The surface that the binder covered was a patch of strands rich in leucine, bordered by helices and by loops bearing charged side chains. It belonged to the GGDEF domain of sll1895, an uncharacterized protein from Synechocystis sp. The structures and outcomes described here all came from prediction, and none was measured in an experiment.

The target sequence: SVLGLVLLGFRELQSLNDLLGHSVADEVLKIITERLSAHVRLEDLLCRWRGDTFILLIQSCRNLDEIEVFVRRLLAVLKRPFFIANNPLYLQGYAGIACYPNHGDNVEILLNRVGIALNEVKDIGSRQYCFYEE

The starting minibinder, 68 residues long: MTEEELKKAGIKPFNELALEDSEEVREKAKEAVDTIIELRKKNIEDAFLPVTIDGKEYYVKVKLKEEQ

Predicted starting complex, target first:
């Protein structure tokens, strides 16, 4: 079986913080956390990561196809508007994915490679996610 | 310990800390991932990993092969 390491980022979050202030950005991060928590299983690990990103370890999937479906579902959940004082805000979530054992056999390698995958998605604005590729 | 026993002891899932912007929480998450990978290599059965942050205990559930 596989483990999926996923790094989630949000394109507009820094701009949101700059334009609307820390209070709004903090509320958005709280809603993100609540939505993600509601869609992962107990055995899936979820944690704030650096740069207003989140790291997720998926233990609940059997193969890479299931991890992909799961990540697509999470990204779809994050497309819903974020209501702050009854005003809708929209964010673009994006994800990098690296899997044990396919993309590495220890945490240091997987963390490096999930970061590479996230950066590739971030640089190519038309993608929502990608797996690490050699 | 079972999930019910952990709940009675007041030990909460690690994901209760998911919003925390803390280097300690990030380091403990990395350690948990490292341990989960090592357990997969050794085919060890399902487990609960204790994690202590700021004097409080949390747990990470480990799911090994074969079950969803």
């Amino acid at each position: 079986s596989v483990l999926g390491l996923v790094l989630l980022g949000f394109r507009e979050l820094q701009s949101l913080n700059d334009l609307l202030g820390h209070s709004v950005a903090d509320e958005v991060l709280k809603i993100i956390t609540e939505r993600l928590s509601a869609h992962v299983r107990l055995e899936d690990l979820l944690c704030r990561w650096r740069g207003d990103t989140f790291i997720l370890l998926i233990q609940s999937c059997r193969n890479l196809d299931e991890i992909e479906v799961f990540v697509r579902r999470l990204l779809a959940v994050l497309k819903r508007p974020f209501f702050i004082a009854n005003n809708p805000l929209y964010l673009q979530g994006y994800a990098g994915i690296a899997c044990y054992p396919n993309h590495g056999d220890n945490v240091e390698i997987l963390l490096n490679r999930v970061g590479i995958a996230l950066n590739e998605v971030k640089d190519i604005g038309s993608r929502q996610y990608c797996f690490y590729e050699e | 310990m079972t999930e019910e026993e952990l709940k009675k002891a007041g030990i909460k899932p690690f994901n209760e800390l998911a919003l925390e912007d803390s280097e300690e929480v990030r380091e403990k998450a990395k350690e948990a991932v490292d341990t989960i990978i090592e357990l997969r290599k050794k085919n060890i059965e399902d487990a609960f990993l204790p994690v202590t942050i700021d004097g409080k205990e949390y747990y990470v559930k480990v799911k090994l092969k074969e079950e969803q």

The binder met the target with a loop, its second helix and its second strand. Each design was made from the best one so far, called the parent, and compared with it. Mutated residues always belong to the binder, and the residues they touch belong to the target.

The first design had tyrosine in place of Asp34, which lay against the target's Val107, and aspartate in place of Gln68, which had no lasting contact. The pair appeared inconsequential for predicted binding, so the starting design remained the parent. Tyr34 also touched only Val107, suggesting that a ring found little more to hold there.

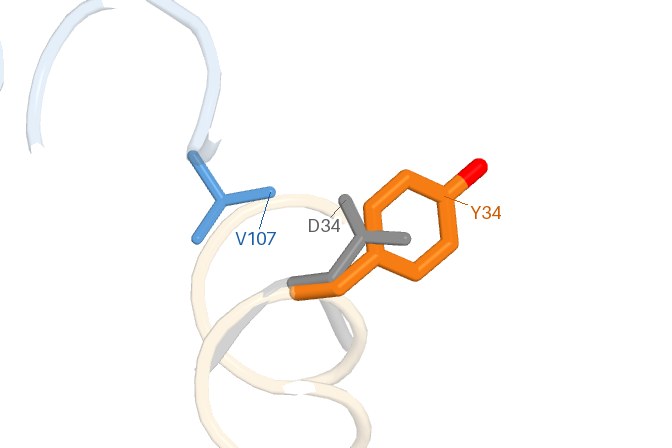
Tyrosine (orange) in place of Asp34 (gray) beside the target's Val107 (blue), the colours used for new, old and target residues in the close-ups. Only one of the repeated predictions is pictured each time, with dashes for its possible hydrogen bonds; a bond that most other predictions lack is treated as absent in the text.

Next came arginine in place of Lys41 and leucine in place of Gln68, again without a steady partner. Lys41 had rested on the target's Tyr100 and Asp105, hydrogen bonding to the latter's backbone. For this binder, the mutations were predicted to be binding-neutral, and were dropped. Arg41 lost the packing but kept the hydrogen bond, which either long, basic side chain could apparently supply.

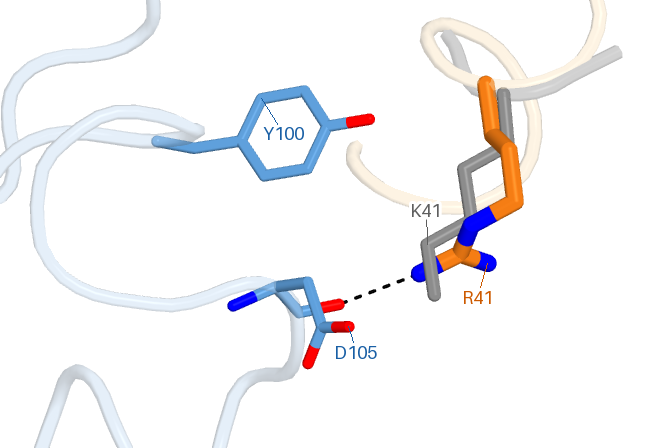
Arginine in place of Lys41, with the target's Tyr100 and Asp105.

The third design put arginine in place of Asn15 and isoleucine in place of Val33. Asn15 had hydrogen bonded to the target backbone at Asp44 and Leu46, while Val33 touched Leu57 and Val107. Computed binding was unchanged relative to the parent, which stayed. Arg15 reached the target backbone at Ser37, Arg41, Leu42 and Asp44, and Ile33 kept valine's partners. Extra hydrogen bonds may earn little when they merely replace bonds to water.

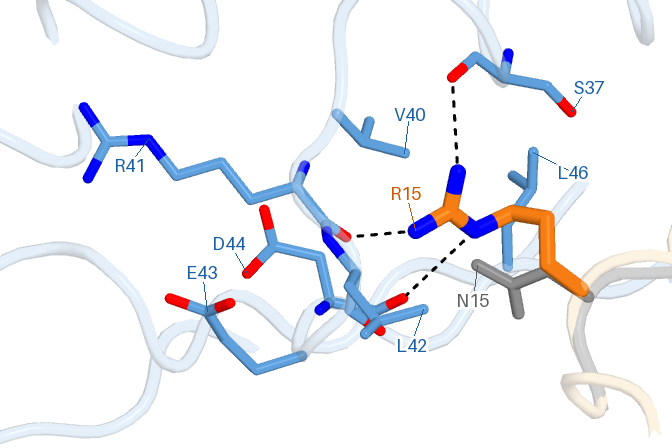
Arginine in place of Asn15, with target residues including Ser37, Leu42, Asp44 and Leu46.

Phenylalanine in place of Asn15, the same backbone-bonding residue, was then paired with tyrosine in place of Lys63, which had formed a salt bridge with the target's Glu43. The combination was predicted to be unfavorable for binding and was discarded. Phe15 touched only Leu42, and Tyr63 lay against Glu43, Gln59 and Ser60. Losing the asparagine's hydrogen bonds and the salt bridge together may have been costly, though neither mutation was tested alone.

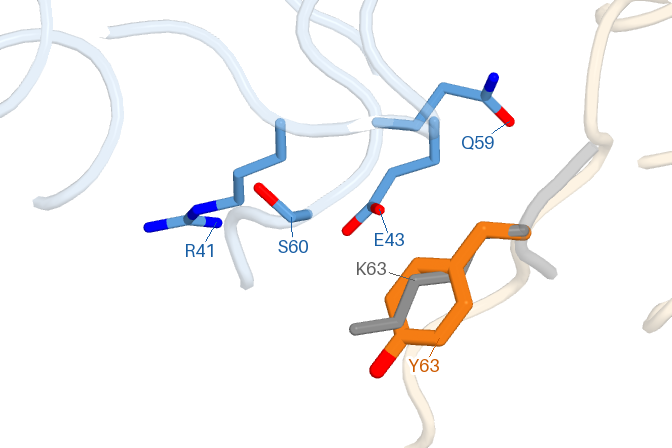
Tyrosine in place of Lys63, with the target's Arg41, Glu43, Gln59 and Ser60.

The fifth design had glycine in place of Leu19, a loop residue leaning on the target's Leu29, Lys30 and Thr33, and alanine in place of Lys65, which grazed Ser1. Following these mutations, the modelled complex showed improved binding, and this design became the parent. Gly19 gave up the packing but kept a backbone hydrogen bond to the target's Arg48, while Ala65 settled against Ser1. Smaller side chains might have eased the fit, but the contacts offered no clear explanation.

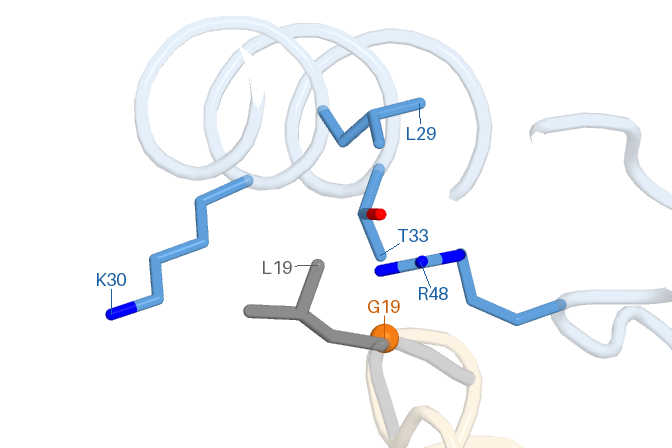
Glycine in place of Leu19, with the target's Leu29, Lys30, Thr33 and Arg48.

The sixth put tyrosine in place of Ala29, which touched the target's Cys47 from the second helix, and alanine in place of Leu64, which had no regular partner. These appeared slightly beneficial to predicted binding and were carried forward. Tyr29 spread over the target's Leu45, Leu46, Cys47 and Ile55 and hydrogen bonded to the backbone of Leu45 and Leu57. A ring tipped with a hydroxyl plausibly suited these nonpolar strands, although the binder's Phe14 and Asn15 lost their packing against Leu45.

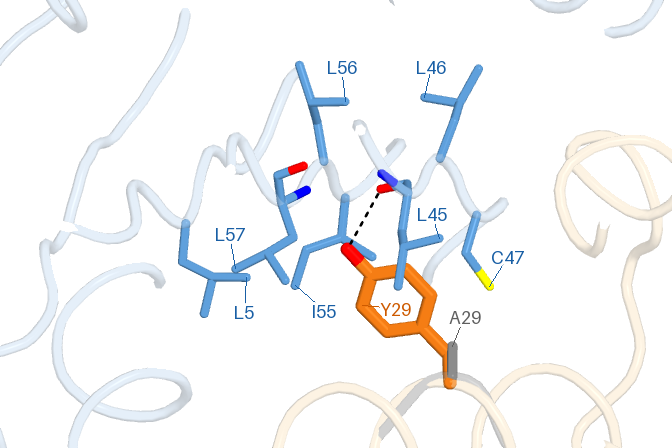
Tyrosine in place of Ala29, with target residues including Leu45, Cys47, Ile55 and Leu57.

Alanine in place of Tyr29 then removed that ring from the target's strands, alongside lysine in place of Glu20, which brushed Arg48. For this binder, the pair made no real difference to expected binding, and the parent was kept. Ala29 touched only Cys47, Lys20 still brushed Arg48, and the binder's Phe14 and Asn15 returned to the target's Leu45. That compensation could explain why tyrosine seemed dispensable.

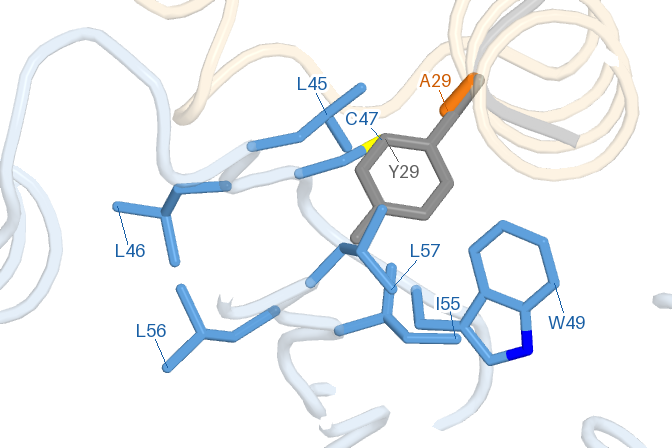
Alanine in place of Tyr29, with target residues including Leu45, Cys47 and Leu57.

The eighth design had aspartate in place of Glu3 and threonine in place of Val62, residues in faint contact with the target's Leu42 and Gln59, respectively. Computed binding was weakened relative to the parent, so neither was retained. Asp3 had no steady contact, and Thr62 hydrogen bonded through its backbone to Gln59. The binder's Glu23 lost its salt bridge to the target's Arg50, but earlier designs had tolerated that. A polar threonine might have unsettled the binder's strand; the contacts left the cause unclear.

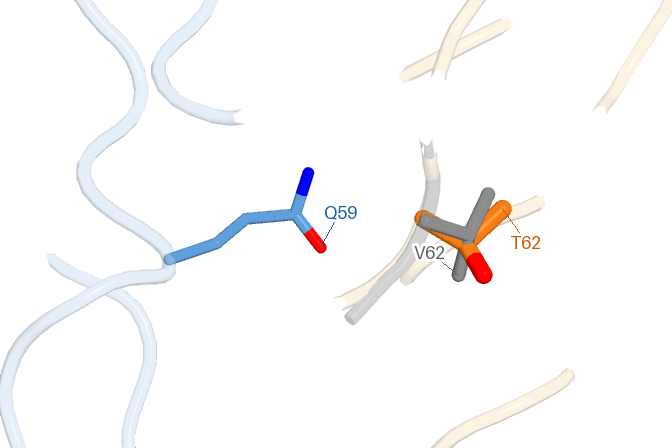
Threonine in place of Val62, with the target's Gln59.

Tyrosine in place of Glu3, at the edge of the target's Leu42, came next with asparagine in place of Lys63, which in this parent lay against Glu43 and Gln59. The mutations were predicted to be neutral for binding and were left behind. Tyr3 only skimmed Leu42, while Asn63 kept the Glu43 contact and a backbone hydrogen bond to Gln59. A bond made by the backbone presumably had no need of lysine.

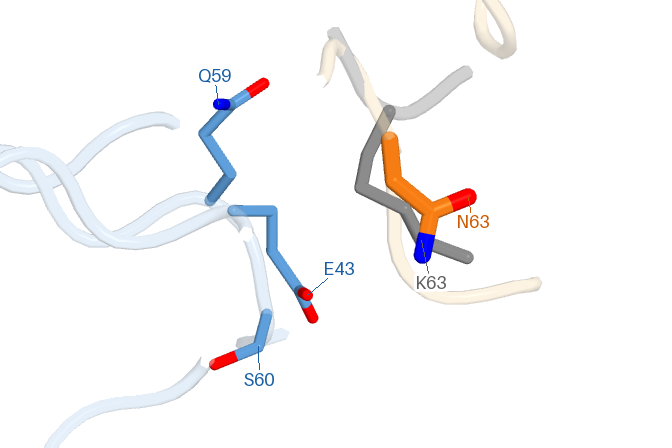
Asparagine in place of Lys63, with the target's Glu43, Gln59 and Ser60.

The tenth design put leucine in place of Gly19, now only lightly touching the target's Thr33 and Arg48, and alanine in place of Lys61, which lay on Leu42 and Glu43. Following these changes, the complex showed unchanged predicted binding, and the parent stood. Leu19 recovered its original contacts, and Ala61 kept lysine's, including a backbone hydrogen bond to Gln59. Lysine's charged tip therefore seemed unnecessary, and the result cast doubt on glycine as the sole source of the earlier gain.

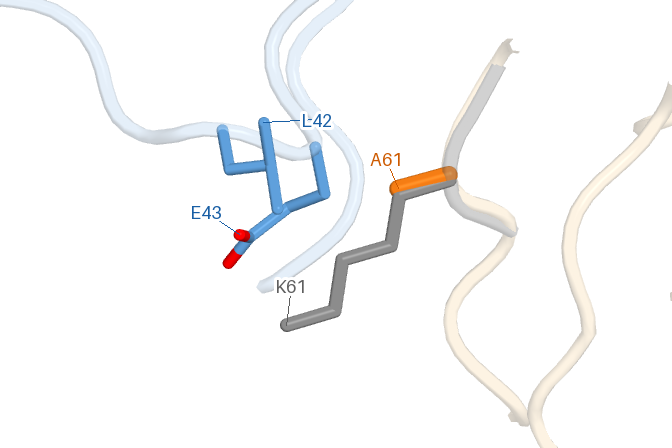
Alanine in place of Lys61, with the target's Leu42 and Glu43.

Tyrosine in place of Asn15 and valine in place of Tyr29 next altered two residues that hydrogen bonded to the target backbone around Leu45. Together they appeared inconsequential for modelled binding and were not adopted. Tyr15 touched Leu42 and Val29 touched Cys47, without those bonds. New contacts, including a hydrogen bond from the binder's Arg26 to the backbone of the target's Trp49, may have compensated. Losing Asn15's bonds thus seemed insufficient to explain the fourth design.

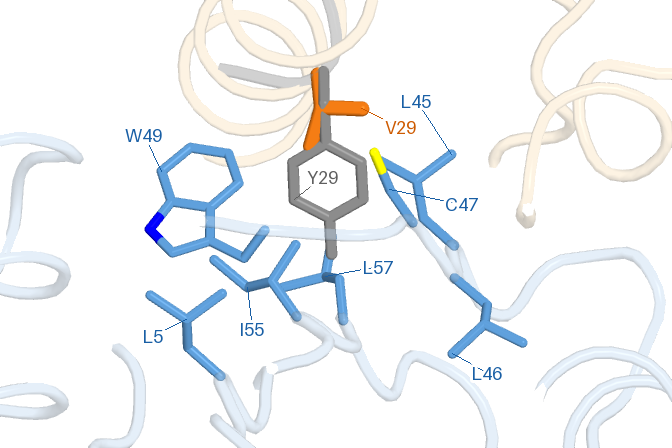
Valine in place of Tyr29, with target residues including Leu45, Cys47 and Trp49.

The twelfth design combined tryptophan in place of Tyr59, which rested on the target's Leu42, with asparagine in place of Lys63, the neighbour of Glu43 and Gln59. For this binder, they were computed to be binding-neutral, leaving the parent as it was. Trp59 still touched only Leu42, and Asn63 behaved as before. The larger ring apparently found no additional surface to cover.

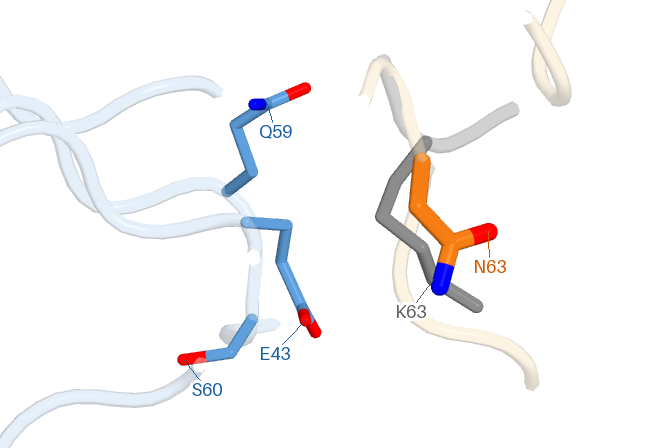
Asparagine in place of Lys63, beside the target's Glu43, Gln59 and Ser60.

In the binder's first strand, glutamate in place of Asp46 and asparagine in place of Phe48 changed residues with no sustained target contact. Predicted binding was improved relative to the parent, and this design replaced it. Neither new residue engaged the target, but the binder's Gly19 and Lys63 gained backbone hydrogen bonds to the target's Arg48 and Ser60, respectively. The effect was probably indirect, perhaps through how the binder folded or sat, and could not be assigned to either mutation.

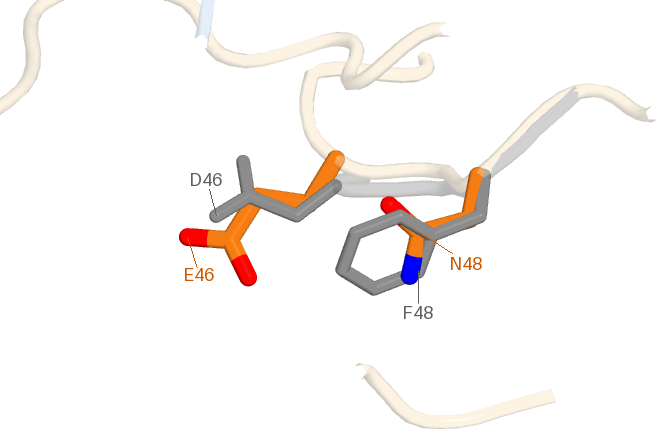
Glutamate in place of Asp46 and asparagine in place of Phe48, with no target residue near enough to draw.

The fourteenth design had tyrosine in place of both Ile36 and Lys41 on the second helix. Ile36 had nestled against the target's Leu3, Leu57 and Gln59, and Lys41 against Tyr100 and Asp105. The pair was predicted to be strongly unfavorable for binding and was rejected. The binder could not be placed reliably, so no new contacts could be read. A ring may have been too bulky for Ile36's space, though the change at Lys41 could also have been responsible.

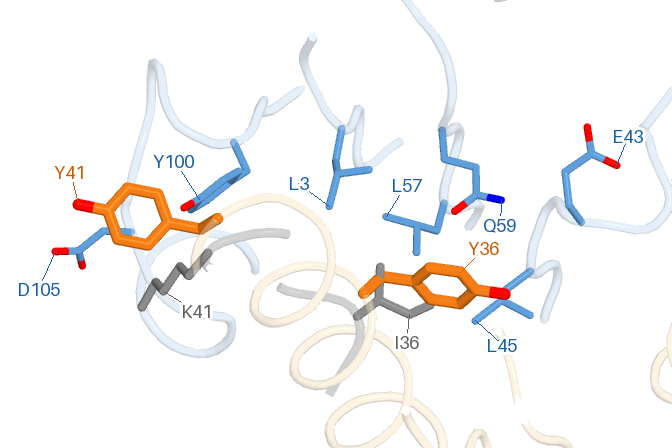
Tyrosine in place of Ile36 and Lys41, with target residues including Leu3, Leu57, Tyr100 and Asp105.

Glutamine in place of Asp21, the salt-bridge partner of the target's Arg48, was tried with isoleucine in place of Glu67, which had no stable contact. Following these mutations, the modelled complex showed unchanged binding, and the parent remained. Gln21 lay against Arg48 and hydrogen bonded to it, while Ile67 found no partner. A neutral polar group seemed an adequate substitute for the charge.

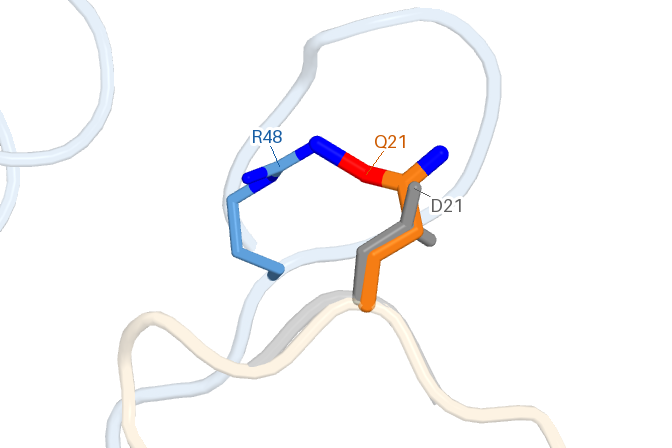
Glutamine in place of Asp21, with the target's Arg48.

The sixteenth design put tyrosine in place of Ile37, which touched the target's Tyr100, Asn106 and Val107, and in place of Lys61, which lay on Leu42 and Glu43. These appeared severely detrimental to predicted binding and were discarded. Tyr37 additionally reached Leu3, Leu57 and Leu110, whereas Tyr61 kept lysine's partners. The binder's Pro13, Gly19 and Tyr29 each lost a contact. Crowding beneath the helix was a plausible cause, although Tyr61 could not be cleared.

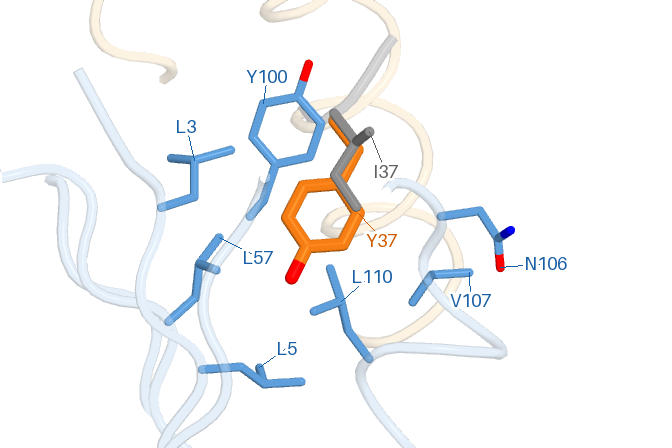
Tyrosine in place of Ile37, with target residues including Leu3, Leu57, Tyr100 and Leu110.

Leucine in place of Ala64 and lysine in place of Ala65 then restored two starting residues. Ala64 had grazed the target's Ser1, Gln59 and Ser60, and Ala65 had rested on Ser60, Cys61 and Arg62. The reversal was predicted to be neutral for binding, and the parent was retained. Both new residues made only glancing contact, so the tail's packing probably mattered little in this background.

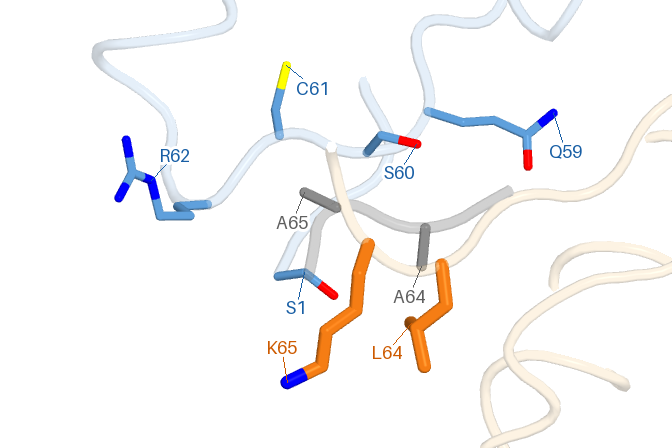
Leucine in place of Ala64 and lysine in place of Ala65, with the target's Ser1 and Gln59 through Arg62.

The best design overall was the thirteenth, with a confidently modelled interface and far better predicted binding than the start. It carried the new residues Gly19, Tyr29, Glu46, Asn48, Ala64 and Ala65.

Its sequence: MTEEELKKAGIKPFNELAGEDSEEVREKYKEAVDTIIELRKKNIEEANLPVTIDGKEYYVKVKAAEEQ

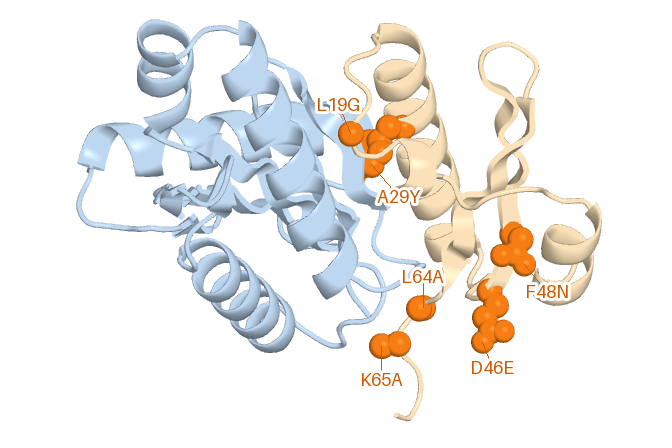
The whole final complex, with the target pale blue, the binder pale orange and side chains that differ from the start as orange spheres.

Against this target, the predictions favored a helix presenting branched, nonpolar side chains at binder positions 33, 36 and 37 to the target's Leu3, Leu57, Tyr100 and Val107. Basic binder residues flanked them: Lys30 paired with the target's Glu108, Arg40 bonded to its backbone, and lysine or arginine at 41 reached its Asp105. Binder position 29 accepted alanine, valine or tyrosine over the target's Cys47, with at most a slight edge for tyrosine. On either side, the binder's backbone held the target's Arg48 from position 18 and its Gln59 from 61 and 63, while aspartate or glutamine at 21 suited Arg48.

The predictions also favored glutamate at binder position 46 with asparagine at 48, and small residues at 19, 64 and 65, though paired reversals suggested that none of those small residues was essential. They disfavored aromatics at 15 and 63 together, aspartate at 3 with threonine at 62, and above all the tyrosine pairs at 36 and 41 or at 37 and 61. Preserving the fit of the helix seemed to count for more than adding contacts.